# Nanobody changes against a DUF2790 domain-containing protein

A tyrosine set among leucines on a β-strand marked the site studied here, on a DUF2790 domain-containing protein from Gammaproteobacteria.

Target: MSLRYLPGLSLLLAATAQAATPVPVYHYGMPVDVARVLQLSEPASDTCEVVLASMVYVDSAGRQHSLQYLKLARVCTDRG

Starting nanobody: EVQLVESGGGVVQPGGSLRLSCAASGFSLSRLEMYWYRQAAGIERELIASITPSGSTEYVDSVKGRFTISRDNSENTMYLQMNSLRAEDTGLYYCASELTYVRGNRLGFETYWGQGTLVTVSS

Backbone model:
């Protein structure tokens, strides 16, 4: 990593852009090639409800993807 | 508690109409694809209609033009308007939603069902 304090990395400010690439939300029939899950995350919930969770995964070609999906909150399933 | 509760079933003559409701509690329907299924005696449960969060709908051929699925997100309720009812429409009608899970490296589905509402079409 160069320590040249380069302002040529002005693209660093582009990380604040609000036009994020949309992460798809899973629906039935969507083709999803999951070879390895890297990360699962979901909003915290103290009540049994449906939440919008996220998965970061690698497909069989080694490419990384993100996918959102609706699931029962962890509290619903951990009880039993 | 997460629940789906159907209502509006009953006895109706052929050619008649019924409106079924599916009320959700414990979660919002607004992000979910929702479904109506029916089950006649001795037959497997059949998907008959679906509606996406954006309002796009699909129907099996046997109900197209007669049944209309809709949703009202402000009342957290899905509906099935059934017109021109026939004897073969008799059965137990379920609303359902598909929820996803990830276990290990696999993505799977779990269907969450209501208890059903009975529709009888008879003279």
């Amino acid at each position: 990593m160069s320590l040249r304090y380069l302002p040529g990395l002005s693209l660093l400010l582009a990380a604040t852009a609000q036009a994020a690439t949309p992460v798809p939300v899973y629906h039935y029939g969507m083709p999803v090639d999951v070879a390895r899950v890297l990360q699962l995350s979901e909003p915290a919930s103290d009540t049994c409800e449906v939440v919008l969770a996220s998965m970061v995964y690698v497909d069989s070609a080694g490419r990384q993807h993100s996918l959102q999906y609706l699931k029962l909150a962890r509290v619903c399933t951990d009880r039993g | 508690e997460v629940q789906l509760v159907e209502s509006g079933g009953g006895v109706v003559q052929p050619g008649g109409s019924l409106r079924l409701s599916c009320a959700a509690s414990g979660f919002s329907l607004s992000r979910l694809e929702m479904y109506w299924y029916r089950q006649a005696a001795g037959i497997e449960r059949e998907l008959i209609a679906s509606i996406t969060p954006s309002g796009s709908t699909e129907y099996v051929d046997s109900v197209k033009g007669r049944f209309t699925i809709s949703r009202d997100n402000s009342e957290n309720t899905m509906y099935l308007q059934m017109n021109s009812l026939r004897a073969e429409d008799t059965g137990l009608y379920y609303c359902a939603s598909e929820l996803t899970y990830v276990r290990g490296n696999r993505l799977g589905f779990e269907t969450y069902w209501g208890q059903g509402t009975l529709v009888t079409v008879s003279s």

Binding was judged from predicted structures, so structures and outcomes alike were computed, not measured. Numbering ran sequentially along each chain, without an antibody scheme. Residues belonged to the nanobody unless marked as the target's, and each mutant was made from the parent, the best design so far.

Mutant 1. T100→Y, in CDR3. The starting nanobody could not be placed reliably, so T100 had no assignable contacts. Predicted binding was much stronger, and this mutant became the parent. Y100 lay against target Y26 and Y69, hydrogen-bonded to the backbone of target Y28, and paired its main chain with that of target L70. The aromatic ring probably bridged the target's loop and strand tyrosines better than threonine could.

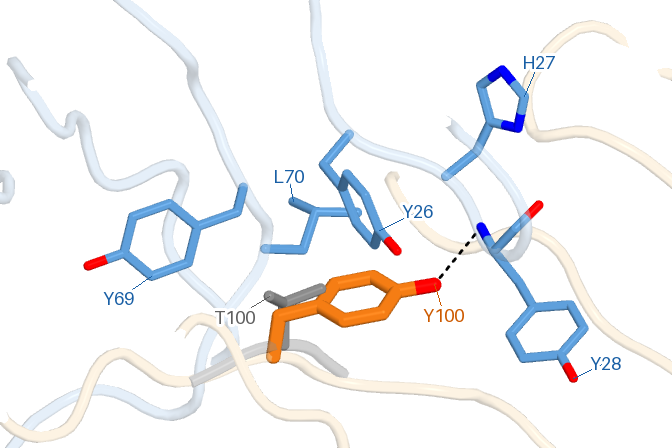
T100→Y beside target Y26, Y28, Y69 and L70, with the old side chain gray, the new one orange and the target blue. Only one of the repeated predictions is pictured each time, with dashes for its possible hydrogen bonds; the text goes by what most predictions agree on, which may be fewer bonds.

Mutant 2. N105→Y, in CDR3. N105 had rested on target strand residues A35 and R36 and hydrogen-bonded to the backbone of target V37. The predicted effect was strongly negative. No reliable complex emerged, perhaps because this stretch of backbone suited a small amide better than a bulky ring.

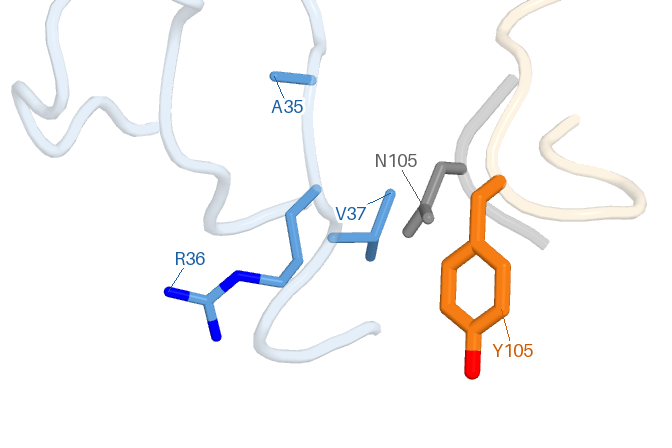
N105→Y near target A35, R36 and V37.

Mutant 3. E98→G + L107→F + F109→P + Y112→M, all in CDR3. E98 had grazed target Y28, while L107, F109 and Y112 had leaned on target Y26, Y28 and L72, respectively. Predicted binding became much stronger, and all four changes were kept. F107 met target Y26, M55, L67 and Y69, whereas the other new residues made little contact. In CDR1, R31 gained a hydrogen bond to the backbone of target V50, and Y35 reached target Y28. Fuller coverage of a hydrophobic patch by F107 plausibly helped, though this mutant did not isolate it.

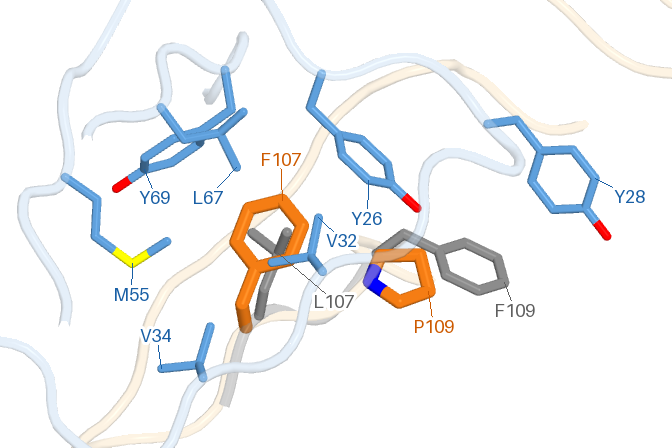
L107→F and F109→P with target Y26, Y28, M55, L67 and Y69.

Mutant 4. L99→V + V102→W + N105→V + F107→W. L99 had covered target V50, L70, K71 and L72, and V102 target V37, L40, M55 and Y69. N105 had bonded to target V37, and F107 had occupied the hydrophobic patch. The result was much weaker predicted binding. W102 took over that patch, W107 only brushed target V32, and V105 lacked the hydrogen bond. The tryptophans may have competed for limited room.

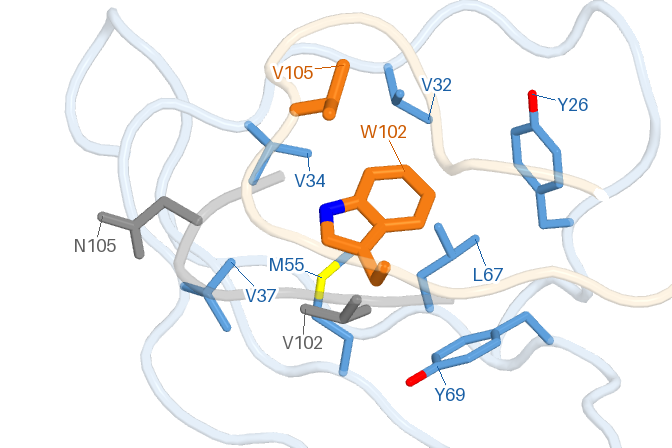
V102→W and N105→V with target Y26, V34, M55 and Y69.

Mutant 5. F27→Y + L32→D + Y100→H + F107→H. In CDR1, F27 had touched target L72, and L32 target V50 and L70. Y100 and F107 had shared target Y26 and Y69. Together the changes had a large negative predicted effect. The nanobody could no longer be placed reliably, possibly because charged or polar groups now faced nonpolar surfaces.

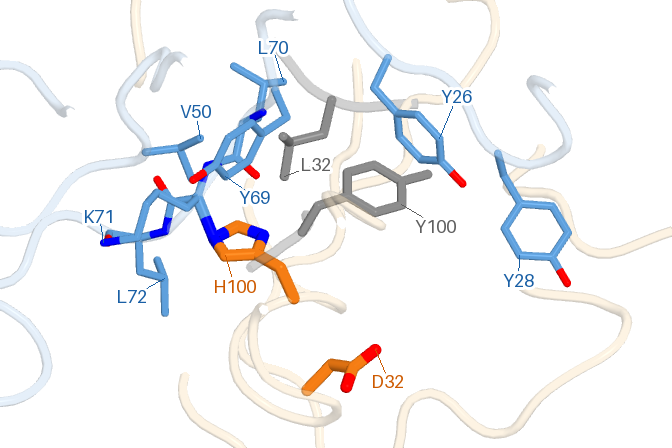
Y100→H and L32→D with target Y26, V50, Y69 and L70.

Mutant 6. R31→S + E33→H + L99→F + F107→H. R31 had bonded to target V50, E33 had skimmed target H27 and Y28, and L99 and F107 had covered their hydrophobic patches. Predicted binding was far weaker. With no dependable complex to inspect, crowding at 99 and added polarity at 107 were only possible explanations.

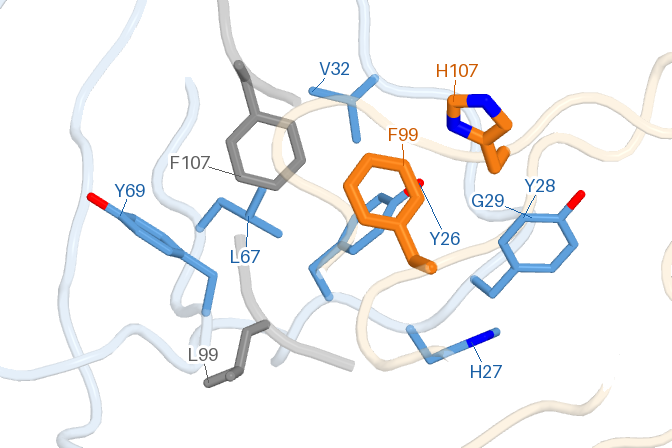
L99→F and F107→H, laid onto the parent's pose, near target Y26, Y28, L67 and Y69.

Mutant 7. R31→L + Y100→T + Y101→W + F107→L. R31 had held the backbone of target V50, Y100 and F107 had pressed against target Y26 and Y69, and Y101 had grazed the latter. The predicted effect was negative. T100 kept the same partners, but L31 lost the hydrogen bond, W101 found no stable contact, and L107 retained only target Y26. Smaller side chains at 100 and 107 probably buried less surface.

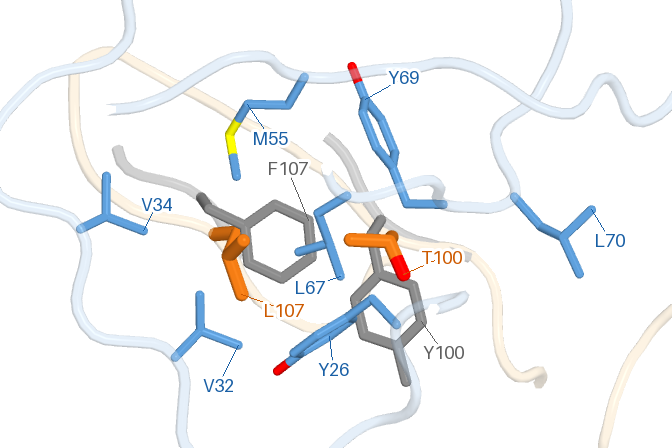
Y100→T and F107→L with target Y26, M55, Y69 and L70.

Mutant 8. F107→E. The ring had sat against target Y26, M55, L67 and Y69. Predicted binding came out much weaker. E107 made no lasting contact, the nanobody shifted, and L99 left target V50, L70 and K71. Burying a carboxylate in this nonpolar patch was probably too costly.

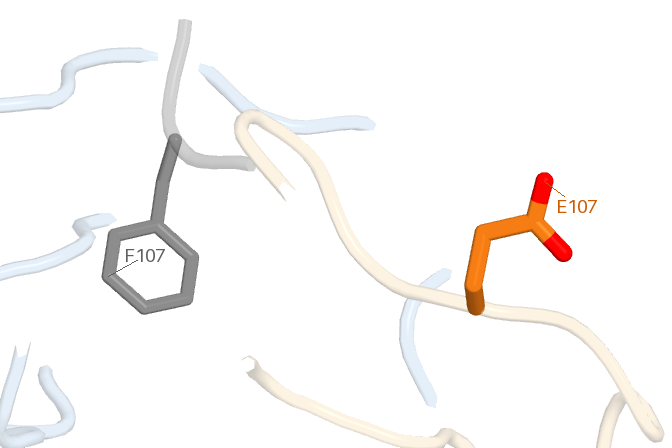
F107→E, with the parent laid onto the mutant's pose.

Mutant 9. R31→S + L99→I + F107→L + T111→V. R31 had bonded to target V50, L99 had spanned target V50 and L70 through L72, and F107 had filled its patch. T111 had no regular partner. This mutant's predicted binding was weaker. S31 lost the hydrogen bond, I99 lost target L70, L107 lost target M55 and L67, and V111 remained uninvolved. These small losses may have added up.

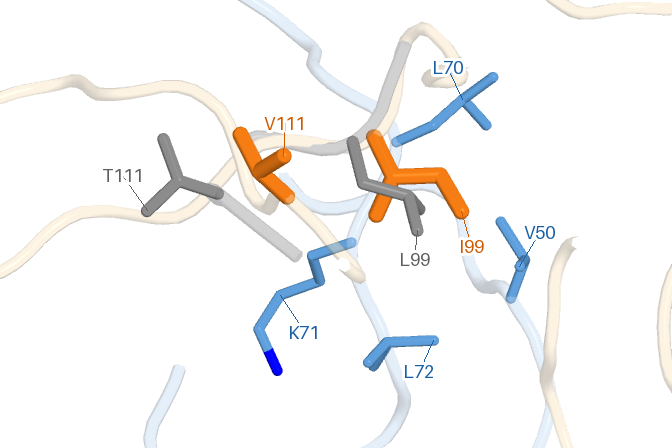
L99→I and T111→V with target V50, L70, K71 and L72.

Mutant 10. F27→W + S28→R + N105→R + F107→Y. F27 had touched target L72, S28 had grazed target V50, N105 had engaged target R36 and V37, and F107 had lain in its patch. A strongly negative predicted effect followed. W27 stayed on target L72 and R28 found no partner. R105 made a main-chain bond to target V37 but left target R36, while Y107 only skimmed target V34, V37 and M55. Its hydroxyl may have been hard to accommodate in the patch.

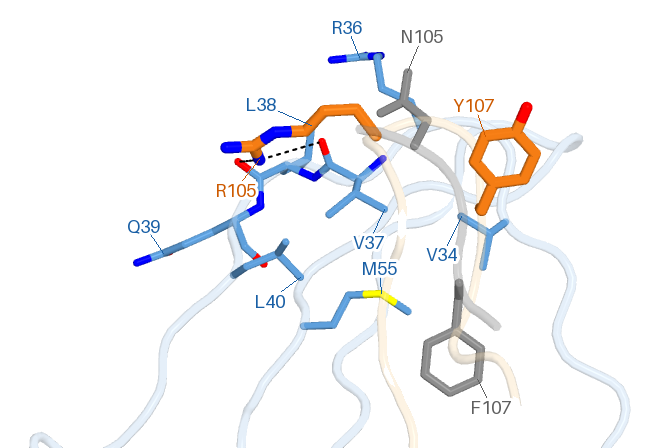
F107→Y and N105→R with target V34, R36, V37 and M55.

Mutant 11. R31→S + Y100→T + Y101→G + F107→L. R31 had bonded to target V50, and all three aromatics had met target Y69, Y101 only lightly. Predicted binding was much weaker. The nanobody moved: T100 lost its pairing with target L70, the G101 backbone bonded to target Y26, and L107 lay on target V37 and M55. Removing the rings while adding a flexible glycine possibly let CDR3 rearrange.

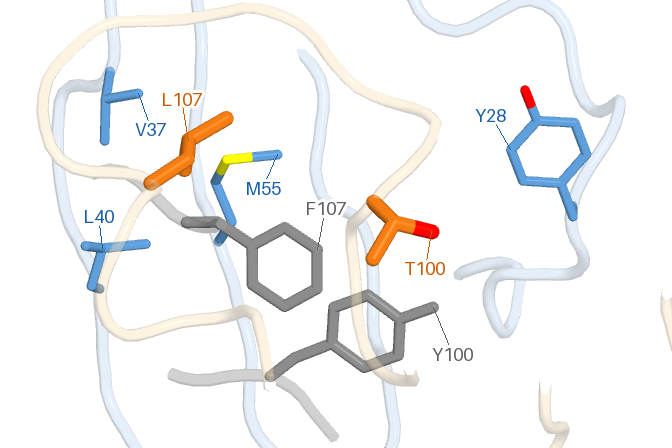
F107→L and Y100→T near target Y28, V37, L40 and M55, with the parent laid onto the mutant's pose.

Mutant 12. F107→I. Phenylalanine had contacted target Y26, M55, L67 and Y69. The predicted effect was large and negative. I107 kept the target tyrosines but missed target M55 and L67. Hydrophobicity alone seemed insufficient, and the ring's reach and flat shape probably mattered too.

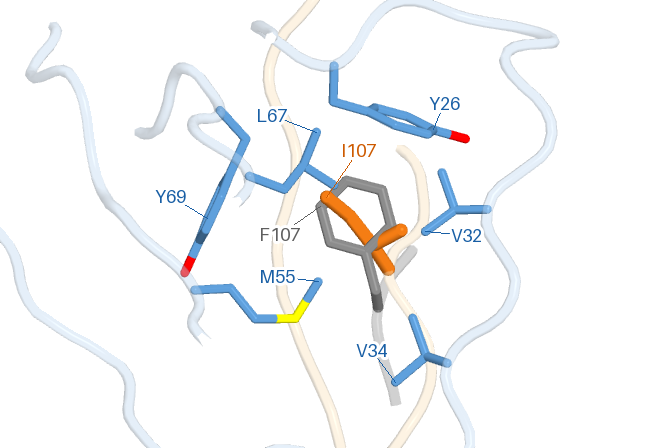
F107→I with target Y26, M55, L67 and Y69.

Mutant 13. F27→Y + E33→N + G108→K + E110→R. F27 had rested on target L72 and E33 had brushed target H27 and Y28, while G108 and E110 in CDR3 had no consistent contacts. Predicted binding was stronger, making this the new parent. R110 lay against target L72 and formed a salt bridge with target D78, while contacts at the other changed positions stayed the same. In the framework, E1 formed a salt bridge with target R79, and V2 met target C76 and the backbone of target T77. Engaging this charged loop likely helped, although no change was tested alone.

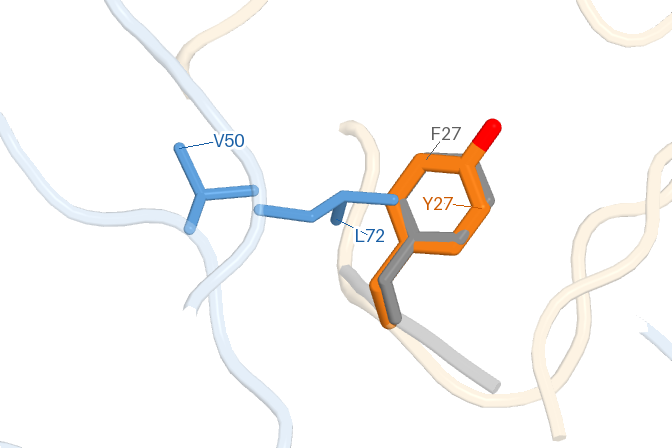
F27→Y near target V50 and L72.

Mutant 14. R31→L + Y100→T + F107→L + R110→E. R31 had bonded to target V50, both rings had touched target Y26 and Y69, and R110 had paired with target D78. Predicted binding turned far weaker. The nanobody shifted, L31 moved to target V25, and L107 missed target L67 and Y69, though T100 kept its partners. The salt bridges to target D78 and R79 disappeared, perhaps partly because E110 repelled the aspartate.

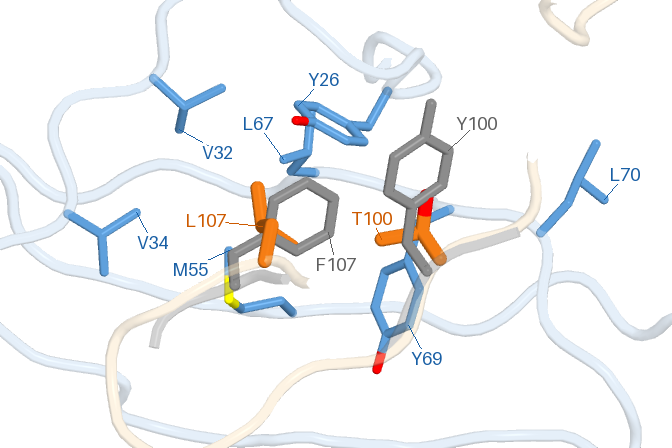
F107→L and Y100→T with target Y26, V32, M55, Y69 and L70.

Mutant 15. S28→I, in CDR1. Serine had made only glancing contact with target V50. The predicted effect was strongly negative. I28 had no stable partner, and nearby R31 lost its bond to the backbone of target V50. CDR1 may have changed shape, but the contacts did not explain so large a loss.

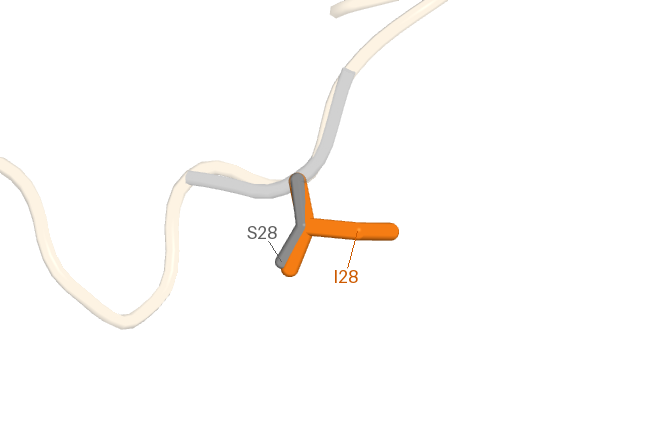
S28→I, with the parent laid onto the mutant's pose.

Mutant 16. V102→L, in CDR3. Valine had nestled against target L40, M55 and Y69. Much weaker predicted binding resulted. L102 touched the same residues, but Y100 moved from target Y69 toward target H27 and Y28, N105 left target R36, and E1 lost its salt bridge. The longer side chain probably nudged its neighbours out of place.

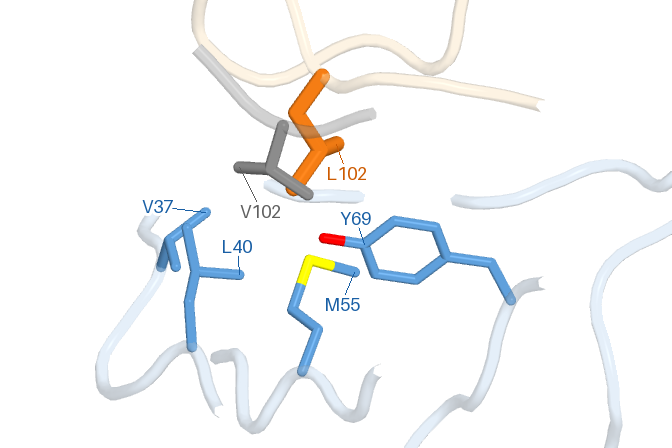
V102→L with target V37, L40, M55 and Y69.

Mutant 17. L32→F + Y100→R + Y101→L + R110→T. L32 had touched target V50 and L70, Y100 target Y26, Y69 and L70, and R110 target L72 and D78. Y101 had grazed target Y69. The combined predicted effect was sharply negative. No trustworthy complex was obtained, so the cause stayed uncertain, though losing the ring at 100 and the charge at 110 may have contributed.

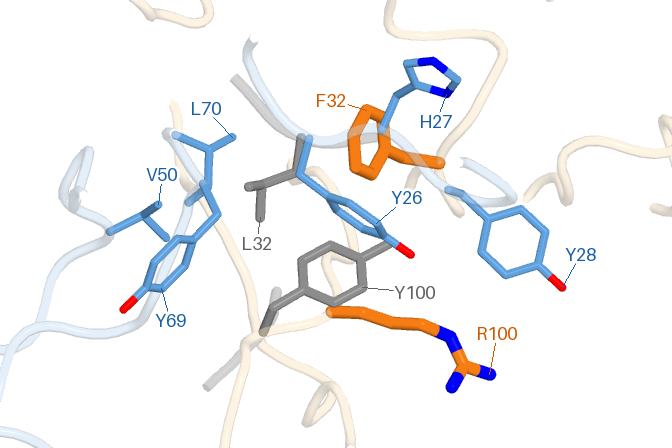
Y100→R and L32→F with target Y26, V50, Y69 and L70.

The best design was mutant 13, with a confidently modelled interface and far stronger predicted binding than the start. It carried F27→Y + E33→N + E98→G + T100→Y + L107→F + G108→K + F109→P + E110→R + Y112→M.

Final nanobody: EVQLVESGGGVVQPGGSLRLSCAASGYSLSRLNMYWYRQAAGIERELIASITPSGSTEYVDSVKGRFTISRDNSENTMYLQMNSLRAEDTGLYYCASGLYYVRGNRFKPRTMWGQGTLVTVSS

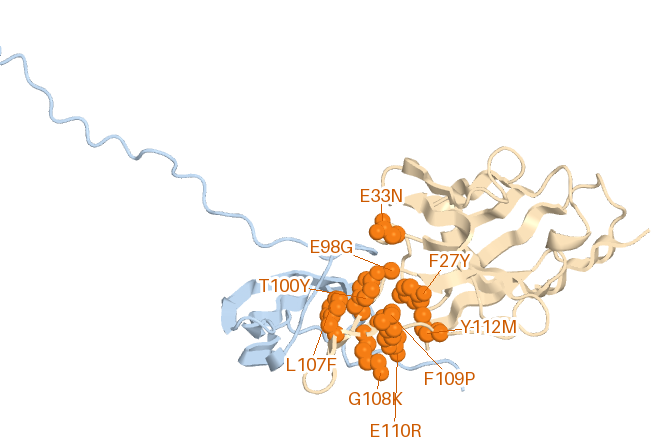
The whole final complex, with the target pale blue, the nanobody pale orange and side chains differing from the start as orange spheres.

The predictions favored a closely fitted, largely hydrophobic CDR3. Single changes supported tyrosine at 100 against target Y26 and Y69, phenylalanine at 107 reaching target M55 and L67, compact valine at 102, and asparagine at 105 for the backbone of target V37. Serine was also preferred to isoleucine at 28. Evidence from combined changes, which was less direct, favored leucines at 32 and 99 over target V50 and L70, arginine at 31 for the backbone of target V50, and arginine at 110 facing target D78, with E1 and V2 on the same target loop. The predictions argued against charge or a non-aromatic side chain at 107, extra bulk at 102 or 105 and, less certainly, other rings at 107 or an acid at 32 or 110.